Designing a minibinder against a BLUF domain-containing protein

The site on this BLUF domain-containing protein poses a mixed chemical problem. A strand offers backbone groups for hydrogen bonding, and around it oily and aromatic side chains lie among polar and positively charged ones. A binder must cover nonpolar surface without leaving polar groups buried and unpaired. All structures and binding effects described here are computed predictions rather than laboratory measurements.

Target sequence: MLVRLLYASRSVDPSPEAIESILAQSRQHNPVSGITGILCYGGGIFLQAIEGGRMQVSELFGHIQKDARHKDVALLHYEEIFERRFGGWTMGQVNLNKLNHSLLLKYSEKPELDPYAVSGKVSLALLEDLMATAAICGRA

Starting binder sequence: DDKDYEKVVIAEIRKEGKKLVLSIKGMYINKKKDGEPEPAFVFTRLVDPDLSPEELERIRKEALRKGEAQFDALFN

A model of the two together, with the target as the first chain:
């Protein structure tokens, strides 16, 4: 059974070095468990969609909640799925602060996205737009 | 998005242990100053290690082209 989970969190140490360490570690872990997704960072906030088997995603989310490098972990969306949306890459990583303002304004009143202030469906729609272009660039 | 920055995409296929990994990185590089590149995106996936060098180079070049298009379309 495939599932999709979306969460947001706040970084404890927002320094570029600490963030890159987290991103590099995230790239190493996901291929082993059959998990795919996209991880966004910007403004001290992580926003991540993950897809995979129900048990593997549940276990990973448990580890995510216990990770001391972030706080205020909020589950934004969870659904059972028929097919992956983020399966073209092991884990895509995107800097939210570098996205086009027109893209952000498609989903938000301001040229920024605060995952804590909008519905989980809005944040998910943004991530799906990001992956629609990435799917063109990579193999599904 | 400062006009003094250049958008650069790098597509690489590297051997990591017994695996081949394709990576596509988009970054901003300061045209006028020394400085670390500012990342915009990173995508990675496994590639079939049994593909010929010609097929691998074709995959890398296509990924580069698509990564450049993505950088232009979604990022300032």
């Amino acid at each position: 059974m495939l599932v999709r989970l979306l969460y947001a969190s706040r970084s404890v140490d927002p320094s570029p070095e600490a963030i890159e360490s987290i991103l590099a570690q995230s790239r190493q872990h996901n291929p082993v468990s059959g998990i795919t997704g996209i991880l966004c960072y910007g403004g001290g906030i992580f926003l991540q969609a993950i897809e995979g088997g129900r048990m593997q995603v549940s276990e990973l989310f448990g580890h995510i909640q216990k990770d001391a490098r972030h706080k205020d972990v909020a589950l934004l969306h969870y659904e059972e799925i028929f097919e992956r949306r983020f399966g073209g890459w092991t884990m895509g990583q995107v800097n939210l602060n570098k996205l086009n303002h027109s893209l952000l304004l498609k989903y938000s009143e301001k040229p920024e996205l605060d995952p804590y202030a909008v519905s989980g469906k809005v944040s998910l729609a943004l991530l799906e737009d990001l992956m629609a272009t990435a799917a063109i660039c990579g193999r599904a | 998005d400062d006009k003094d920055y250049e958008k650069v995409v790098i597509a690489e296929i590297r051997k990591e242990g017994k695996k081949l990994v394709l990576s596509i990185k988009g970054m901003y590089i300061n045209k006028k100053k020394d400085g670390e590149p500012e990342p915009a995106f990173v995508f990675t996936r496994l590639v079939d290690p049994d593909l010929s060098p010609e097929e691998l180079e074709r995959i890398r070049k296509e990924a580069l082209r698509k990564g450049e298009a993505q950088f232009d379309a979604l990022f300032n």

The 76-residue binder pairs its third strand with the target's strand, and its second strand, helix and C-terminal tail also meet the target. Each variant is made from the working design, the best so far, and its mutations carry forward only if predicted binding improves.

1. Binder L22, in the second strand, touches target W89. In the tail, F75 rests against target V94, K98 and L99, and the N76 backbone hydrogen-bonds to target K98 and N100. Is the L22Y/F75W/N76E variant a stronger binder? Prediction: No, it is a weaker one. W75 reaches target L130 and E76 bonds to the backbone of target H101, but both lose their hydrogen bonds to target N100, and Y22 leaves W89. These losses may outweigh the gains, though no mutation can be singled out.

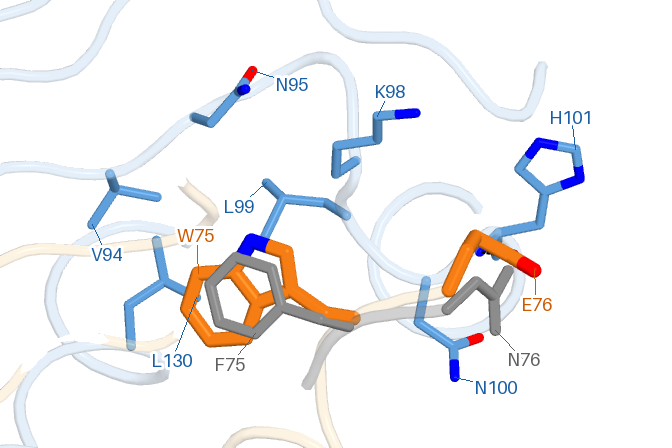
F75W and N76E near target V94, K98, N100, H101 and L130, with old side chains gray, new ones orange and target residues blue. Dashes in these pictures mark polar contacts in a single prediction; some don't hold up in repeat predictions, and the text doesn't count them.

2. Binder F43, in the third strand, contacts target W89, G92, V94, M131 and A134, while N76 bonds through its backbone to target K98 and N100. What do F43L and N76S do to binding? Prediction: They leave it about unchanged. S76 keeps the backbone bonds, L43 retains only target W89, and binder A40 gains contact with target K98. A smaller nonpolar side chain seems tolerable at 43, at least in this pairing.

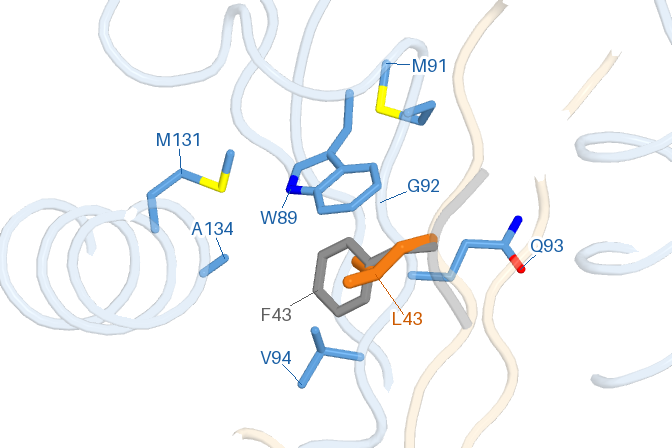
F43L with target W89, G92, V94, M131 and A134.

3. Binder V42, in the third strand, touches target R27 and pairs with the backbone of target Q93. N76 holds target K98 and N100 through its backbone. Do V42F and N76R compromise recognition of the target? Prediction: No, recognition improves, and both mutations carry forward. F42 keeps valine's partners. R76 keeps the backbone bonds, adds one to the backbone of target N97, and lies against target H101 while hydrogen-bonding to it. Arginine's reach and hydrogen-bond donors offer a plausible explanation, although this variant does not separate the mutations.

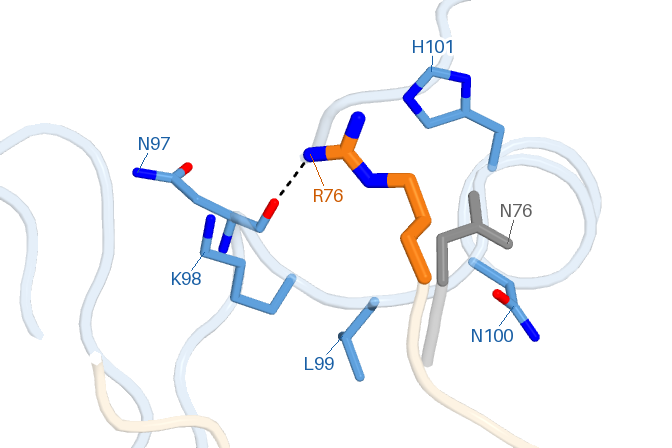
N76R with target N97, K98, N100 and H101.

4. In the third strand, binder A40 pairs with the backbone of target N95, and F43 contacts target W89, G92 and V94. Helix residue K66 touches target I136 and C137. Which binds more tightly, the A40T/F43Q/K66L variant or the working design? Prediction: The working design does. T40 adds target K98, L66 shifts to target C137 and G138, and Q43 keeps only target W89, now with a hydrogen bond. Binder F41 and L46 also lose contacts. A polar amide may suit the oily surroundings of 43 poorly, but the other mutations could contribute.

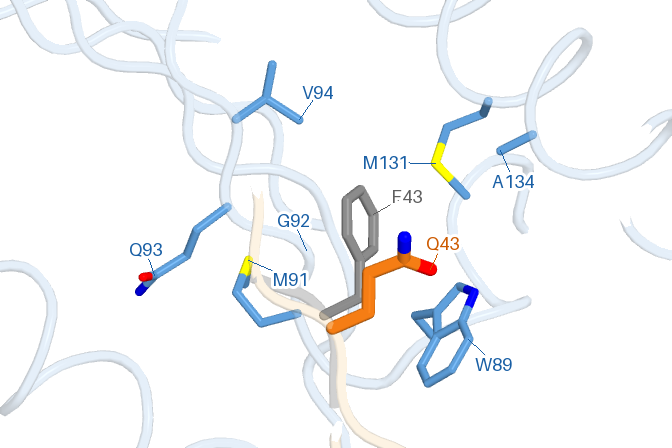
F43Q with target W89, G92 and V94.

5. Binder E16, in the first strand, has no lasting contact with the target. How does the E16R variant compare with the working design in affinity? Prediction: It matches it closely. R16 only grazes target R27, and binder F43 picks up target I38. The position is probably too peripheral for a charge reversal to matter.

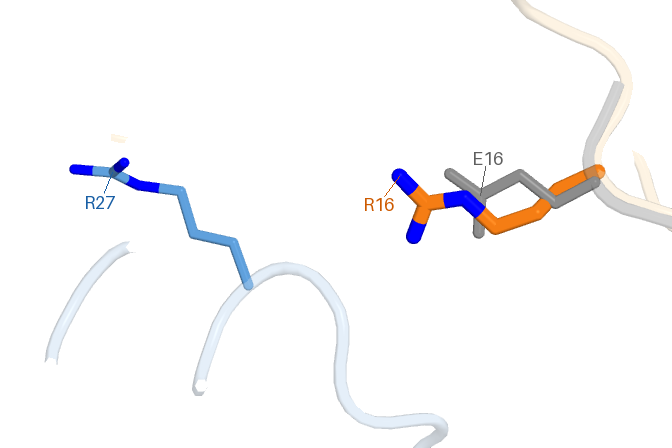
E16R with target R27.

6. Binder L46, in the third strand, leans on target P31. Is the L46A variant a stronger binder? Prediction: No, it binds about as well. Alanine gives up that contact and merely brushes target T90, suggesting that the leucine contributes little.

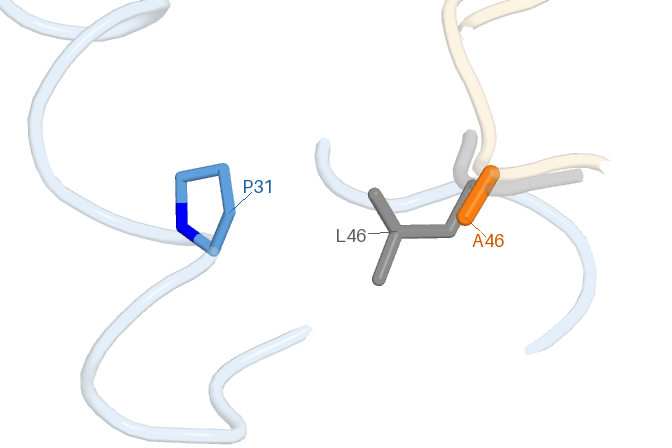
L46A with target P31.

7. Along the third strand, the backbones of binder P39 and A40 bond to target N95, while R45 touches target W89 and G138 and bonds to the latter's backbone. What do P39S, A40H and R45H do to binding? Prediction: They impair it severely. S39 loses its bond to N95. H40 meets target K98 and H45 bonds to the backbones of target G88 and C137, but binder Y28, F41 and L46 lose contacts. Removing a rigid proline and enlarging its neighbor may unsettle the strand, though the cause is not isolated.

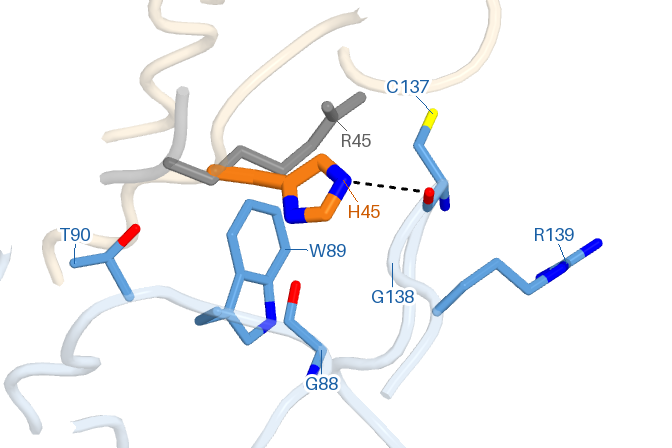
R45H with target G88, W89, C137 and G138.

8. Binder T44, in the third strand, pairs with the backbone of target T90. In the helix, K66 touches target I136 and C137, and A69 has no steady partner. Do T44M, K66Q and A69R compromise recognition? Prediction: No, recognition improves, and all three carry forward. M44 lies against target M91 and adds a backbone bond to it. Q66 retains target I136, and R69 makes no steady contact in this model. Methionine's longer, flexible side chain may cover the target strand better, but the gain belongs to the set.

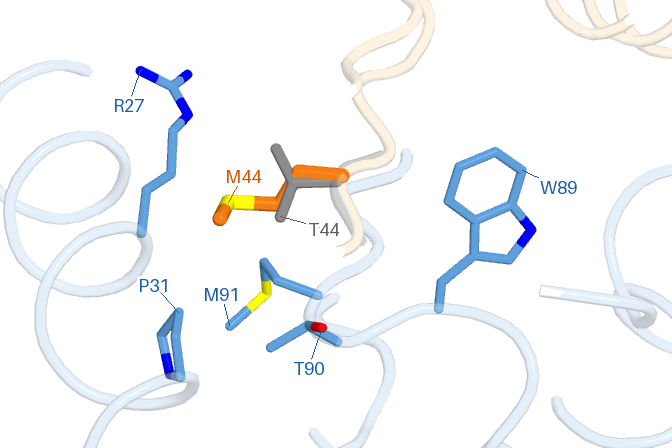
T44M with target P31, T90 and M91.

9. Binder Q70, in the helix, touches target A134. Which binds more tightly, the Q70M variant or the working design? Prediction: The variant does, and Q70M carries forward. M70 nestles among target W89, A134 and C137, a largely nonpolar patch that probably suits a thioether better than an amide. Binder F43 also gains target F86, R45 gains target G88, and Q66 bonds to the backbone of target G138.

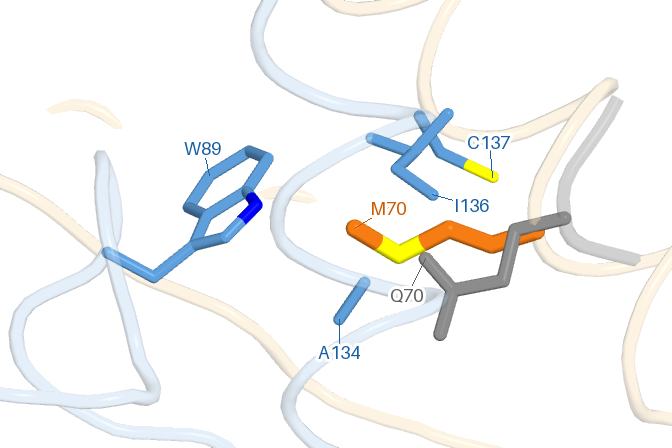
Q70M with target W89, A134 and C137.

10. Binder M44 now touches target P31 and M91. Q66 meets target C137 and G138, and R69 meets C137, each with a hydrogen bond to the target backbone. How does the M44T/Q66K/R69E variant compare with the working design in affinity? Prediction: It falls short. T44 keeps the strand pairing but loses the side-chain contacts, K66 touches only target C137, and E69 disengages. Lost packing and lost helix hydrogen bonds may both contribute.

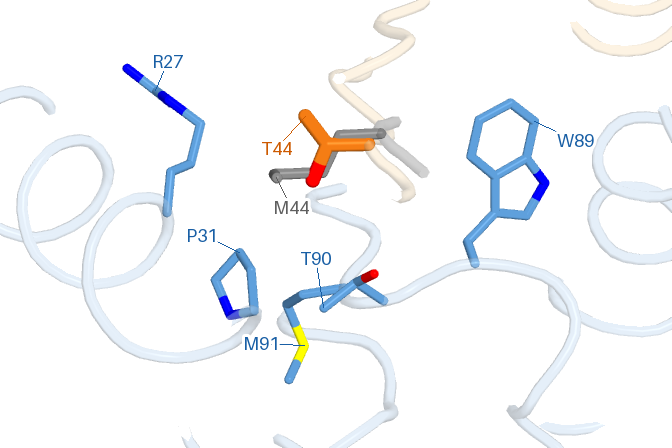
M44T with target P31, T90 and M91.

11. Binder G26, in the second strand, has no steady target contact, while R69 touches target C137 and bonds to its backbone. Is the G26V/R69A variant a stronger binder? Prediction: No, it is far weaker. A69 still touches C137 but loses the bond, V26 stays off the target, and binder F43 loses target I38, F86 and A134. The contacts do not clearly explain so large a drop. Valine might strain the binder's fold where glycine fits, but its effect is not isolated.

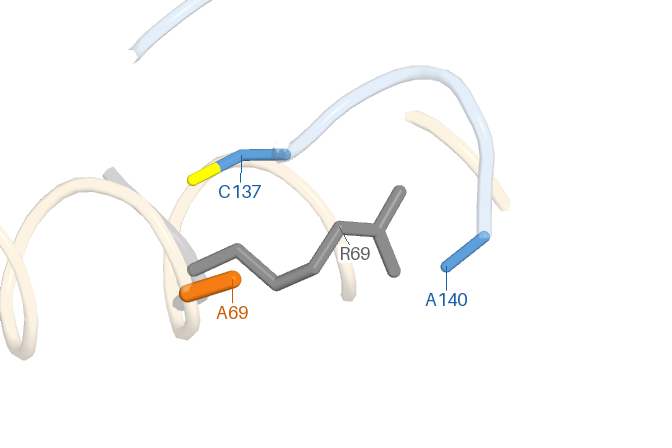
R69A with target C137 and A140.

12. Binder E16 still lacks a steady partner in the updated working design. What does E16R do to binding here? Prediction: It leaves binding about unchanged. R16 touches target Q28 and bonds to the backbones of target R27 and Q28, while binder M44 loses target P31 and M70 loses target W89. Peripheral hydrogen bonds compete with water and may bring little net benefit.

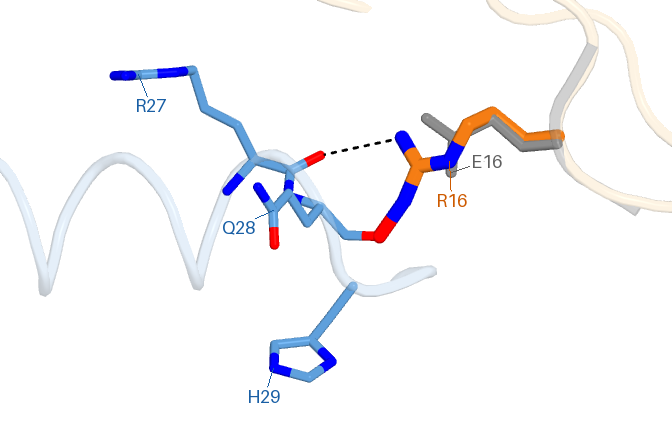
E16R with target R27, Q28 and H29.

13. Binder E38, in the third strand, lies along target K98 and forms a salt bridge with it. M70 contacts target W89, A134 and C137. Do E38D and M70Q compromise recognition? Prediction: Yes, recognition is compromised. The shorter D38 keeps the salt bridge without the packing, and binder P39 loses its bond to target N95. Q70 touches target T133 and C137 but leaves W89 and A134. This fits the preference for methionine in variant 9, although E38D may share the cost.

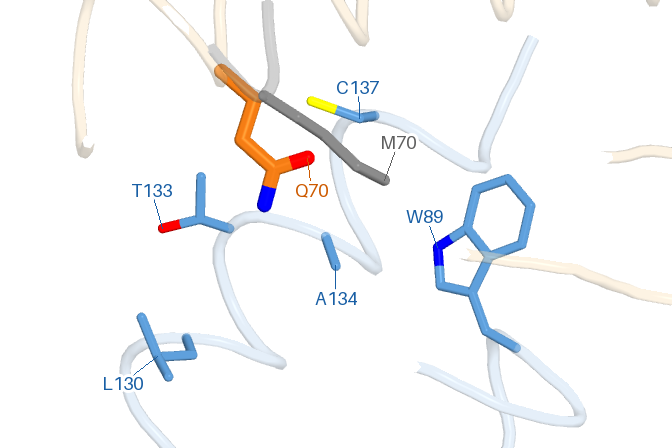
M70Q with target W89, T133, A134 and C137.

14. Binder M44 rests on target P31 and M91 and pairs with the backbones of target T90 and M91. Which binds more tightly, the M44Q variant or the working design? Prediction: Neither; they look equivalent. Q44 keeps the pairing and the M91 contact, loses P31, and bonds to the backbone of target R27. Reaching M91, which threonine's side chain fails to do, may matter more than being nonpolar.

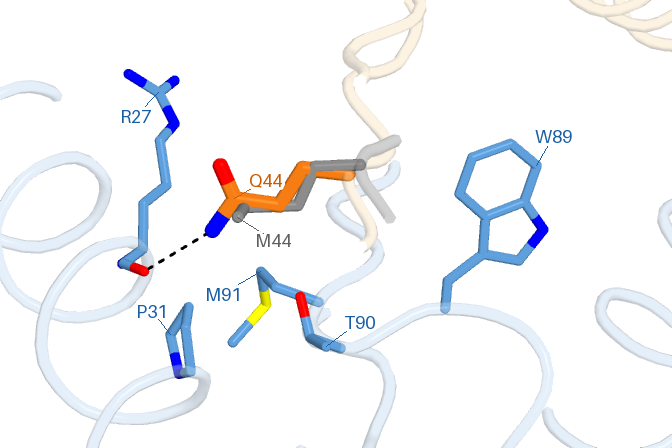
M44Q with target R27, P31, T90 and M91.

15. Binder A40 pairs with target N95, F75 covers target V94, K98 and L99, and R76 engages target N97, K98, N100 and H101. How does the A40Y/F75D/R76L variant compare with the working design in affinity? Prediction: It falls far short. D75 only skims target K98 and N100, L76 retains just N100, and Y40 takes over phenylalanine's former partners. A carboxylate probably suits that patch poorly, and leucine lacks arginine's side-chain donors, but any of the mutations could contribute.

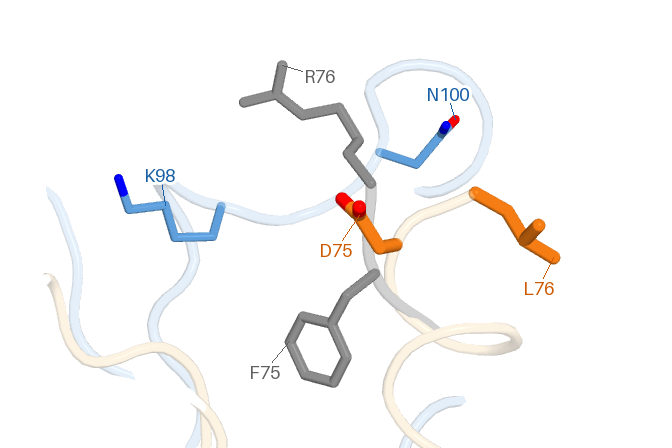
R76L and F75D with target K98 and N100, the old binder superimposed on the new pose.

16. Binder F42 touches target R27 and pairs with the backbone of target Q93. Is the F42V variant a stronger binder? Prediction: No, it binds about as well. Valine keeps both interactions, while binder M44 shifts from target P31 to R27. The ring seems dispensable, which points to N76R as the likelier source of the gain in variant 3.

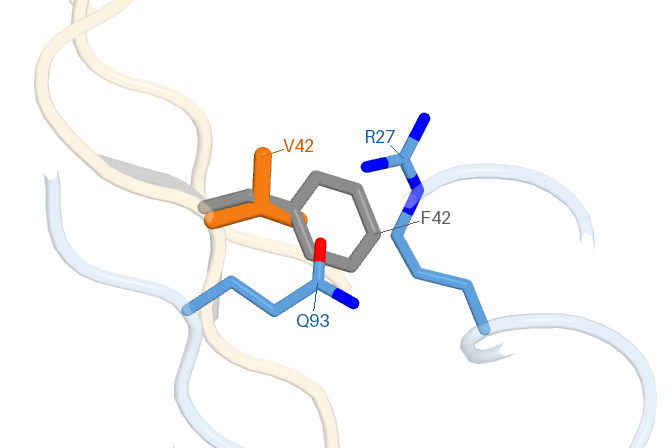
F42V with target R27 and Q93.

17. Binder F43 sits among target I38, F86, W89, G92, V94 and A134. Helix residue E62 grazes target A140, and F75 covers target V94, K98 and L99. What do F43W, E62D and F75D do to binding? Prediction: They impair it severely. W43 trades target F86, V94 and A134 for M131 and I136, D62 has no steady contact, and D75 makes only a backbone bond to target N100. F75D is suspect because it also appears in variant 15, but it is never tested alone, and tryptophan's bulk may matter too.

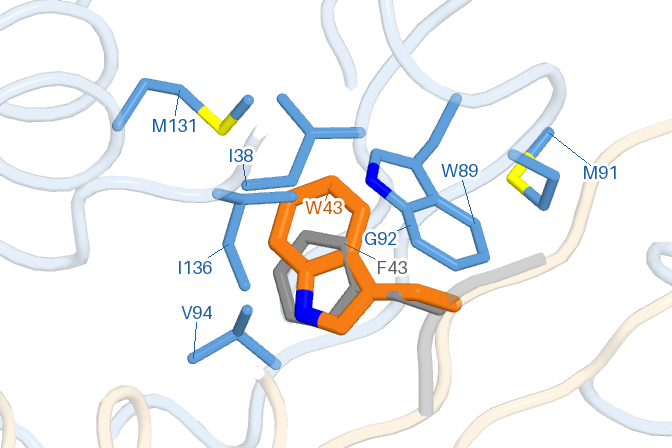
F43W with target I38, W89, G92, V94, M131 and I136.

The best design overall is variant 9, which carries V42F, T44M, K66Q, A69R, Q70M and N76R. It is predicted to bind far better than the starting binder, and its interface is modelled with confidence.

Final binder sequence: DDKDYEKVVIAEIRKEGKKLVLSIKGMYINKKKDGEPEPAFFFMRLVDPDLSPEELERIRKEALRQGERMFDALFR

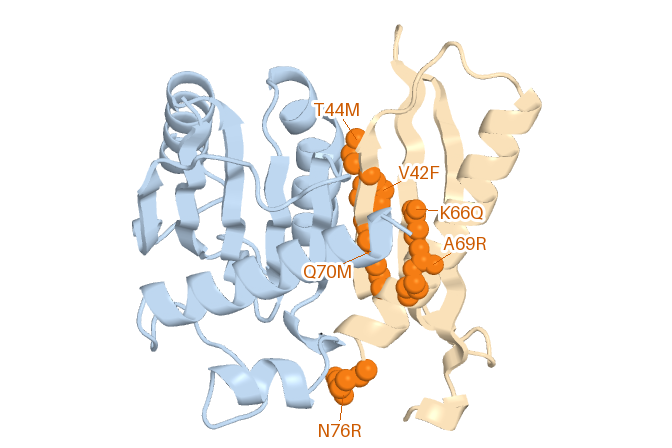
The final complex, with the target pale blue, the binder pale orange and side chains that differ from the start as orange spheres.

The predictions favor a binder whose third strand, through positions 39, 40, 42 and 44, hydrogen-bonds along target T90 to N95, with nonpolar side chains nearby. Binder F43 and M70 meet target W89 and A134, and F75 covers target V94, K98 and L99. Methionine at 70 has the clearest support, while leucine appears tolerable at 43. Binder position 44 seems to need enough length to reach target M91, as methionine and glutamine have, and position 76 appears to favor a long hydrogen-bond donor near target N97 and H101. Binder E38 pairs with target K98, and Q66 and R69 bond to the target backbone at G138 and C137. The mutations tried at binder 16, 42 and 46 make little predicted difference.

The predictions disfavor combinations that put glutamine at binder 43 or 70, aspartate at 75, or tryptophan in place of F43 or F75. They also caution against replacing binder G26 along with R69, or P39 along with A40 and R45. Most of these warnings come from grouped mutations, so they apply most firmly to the groups.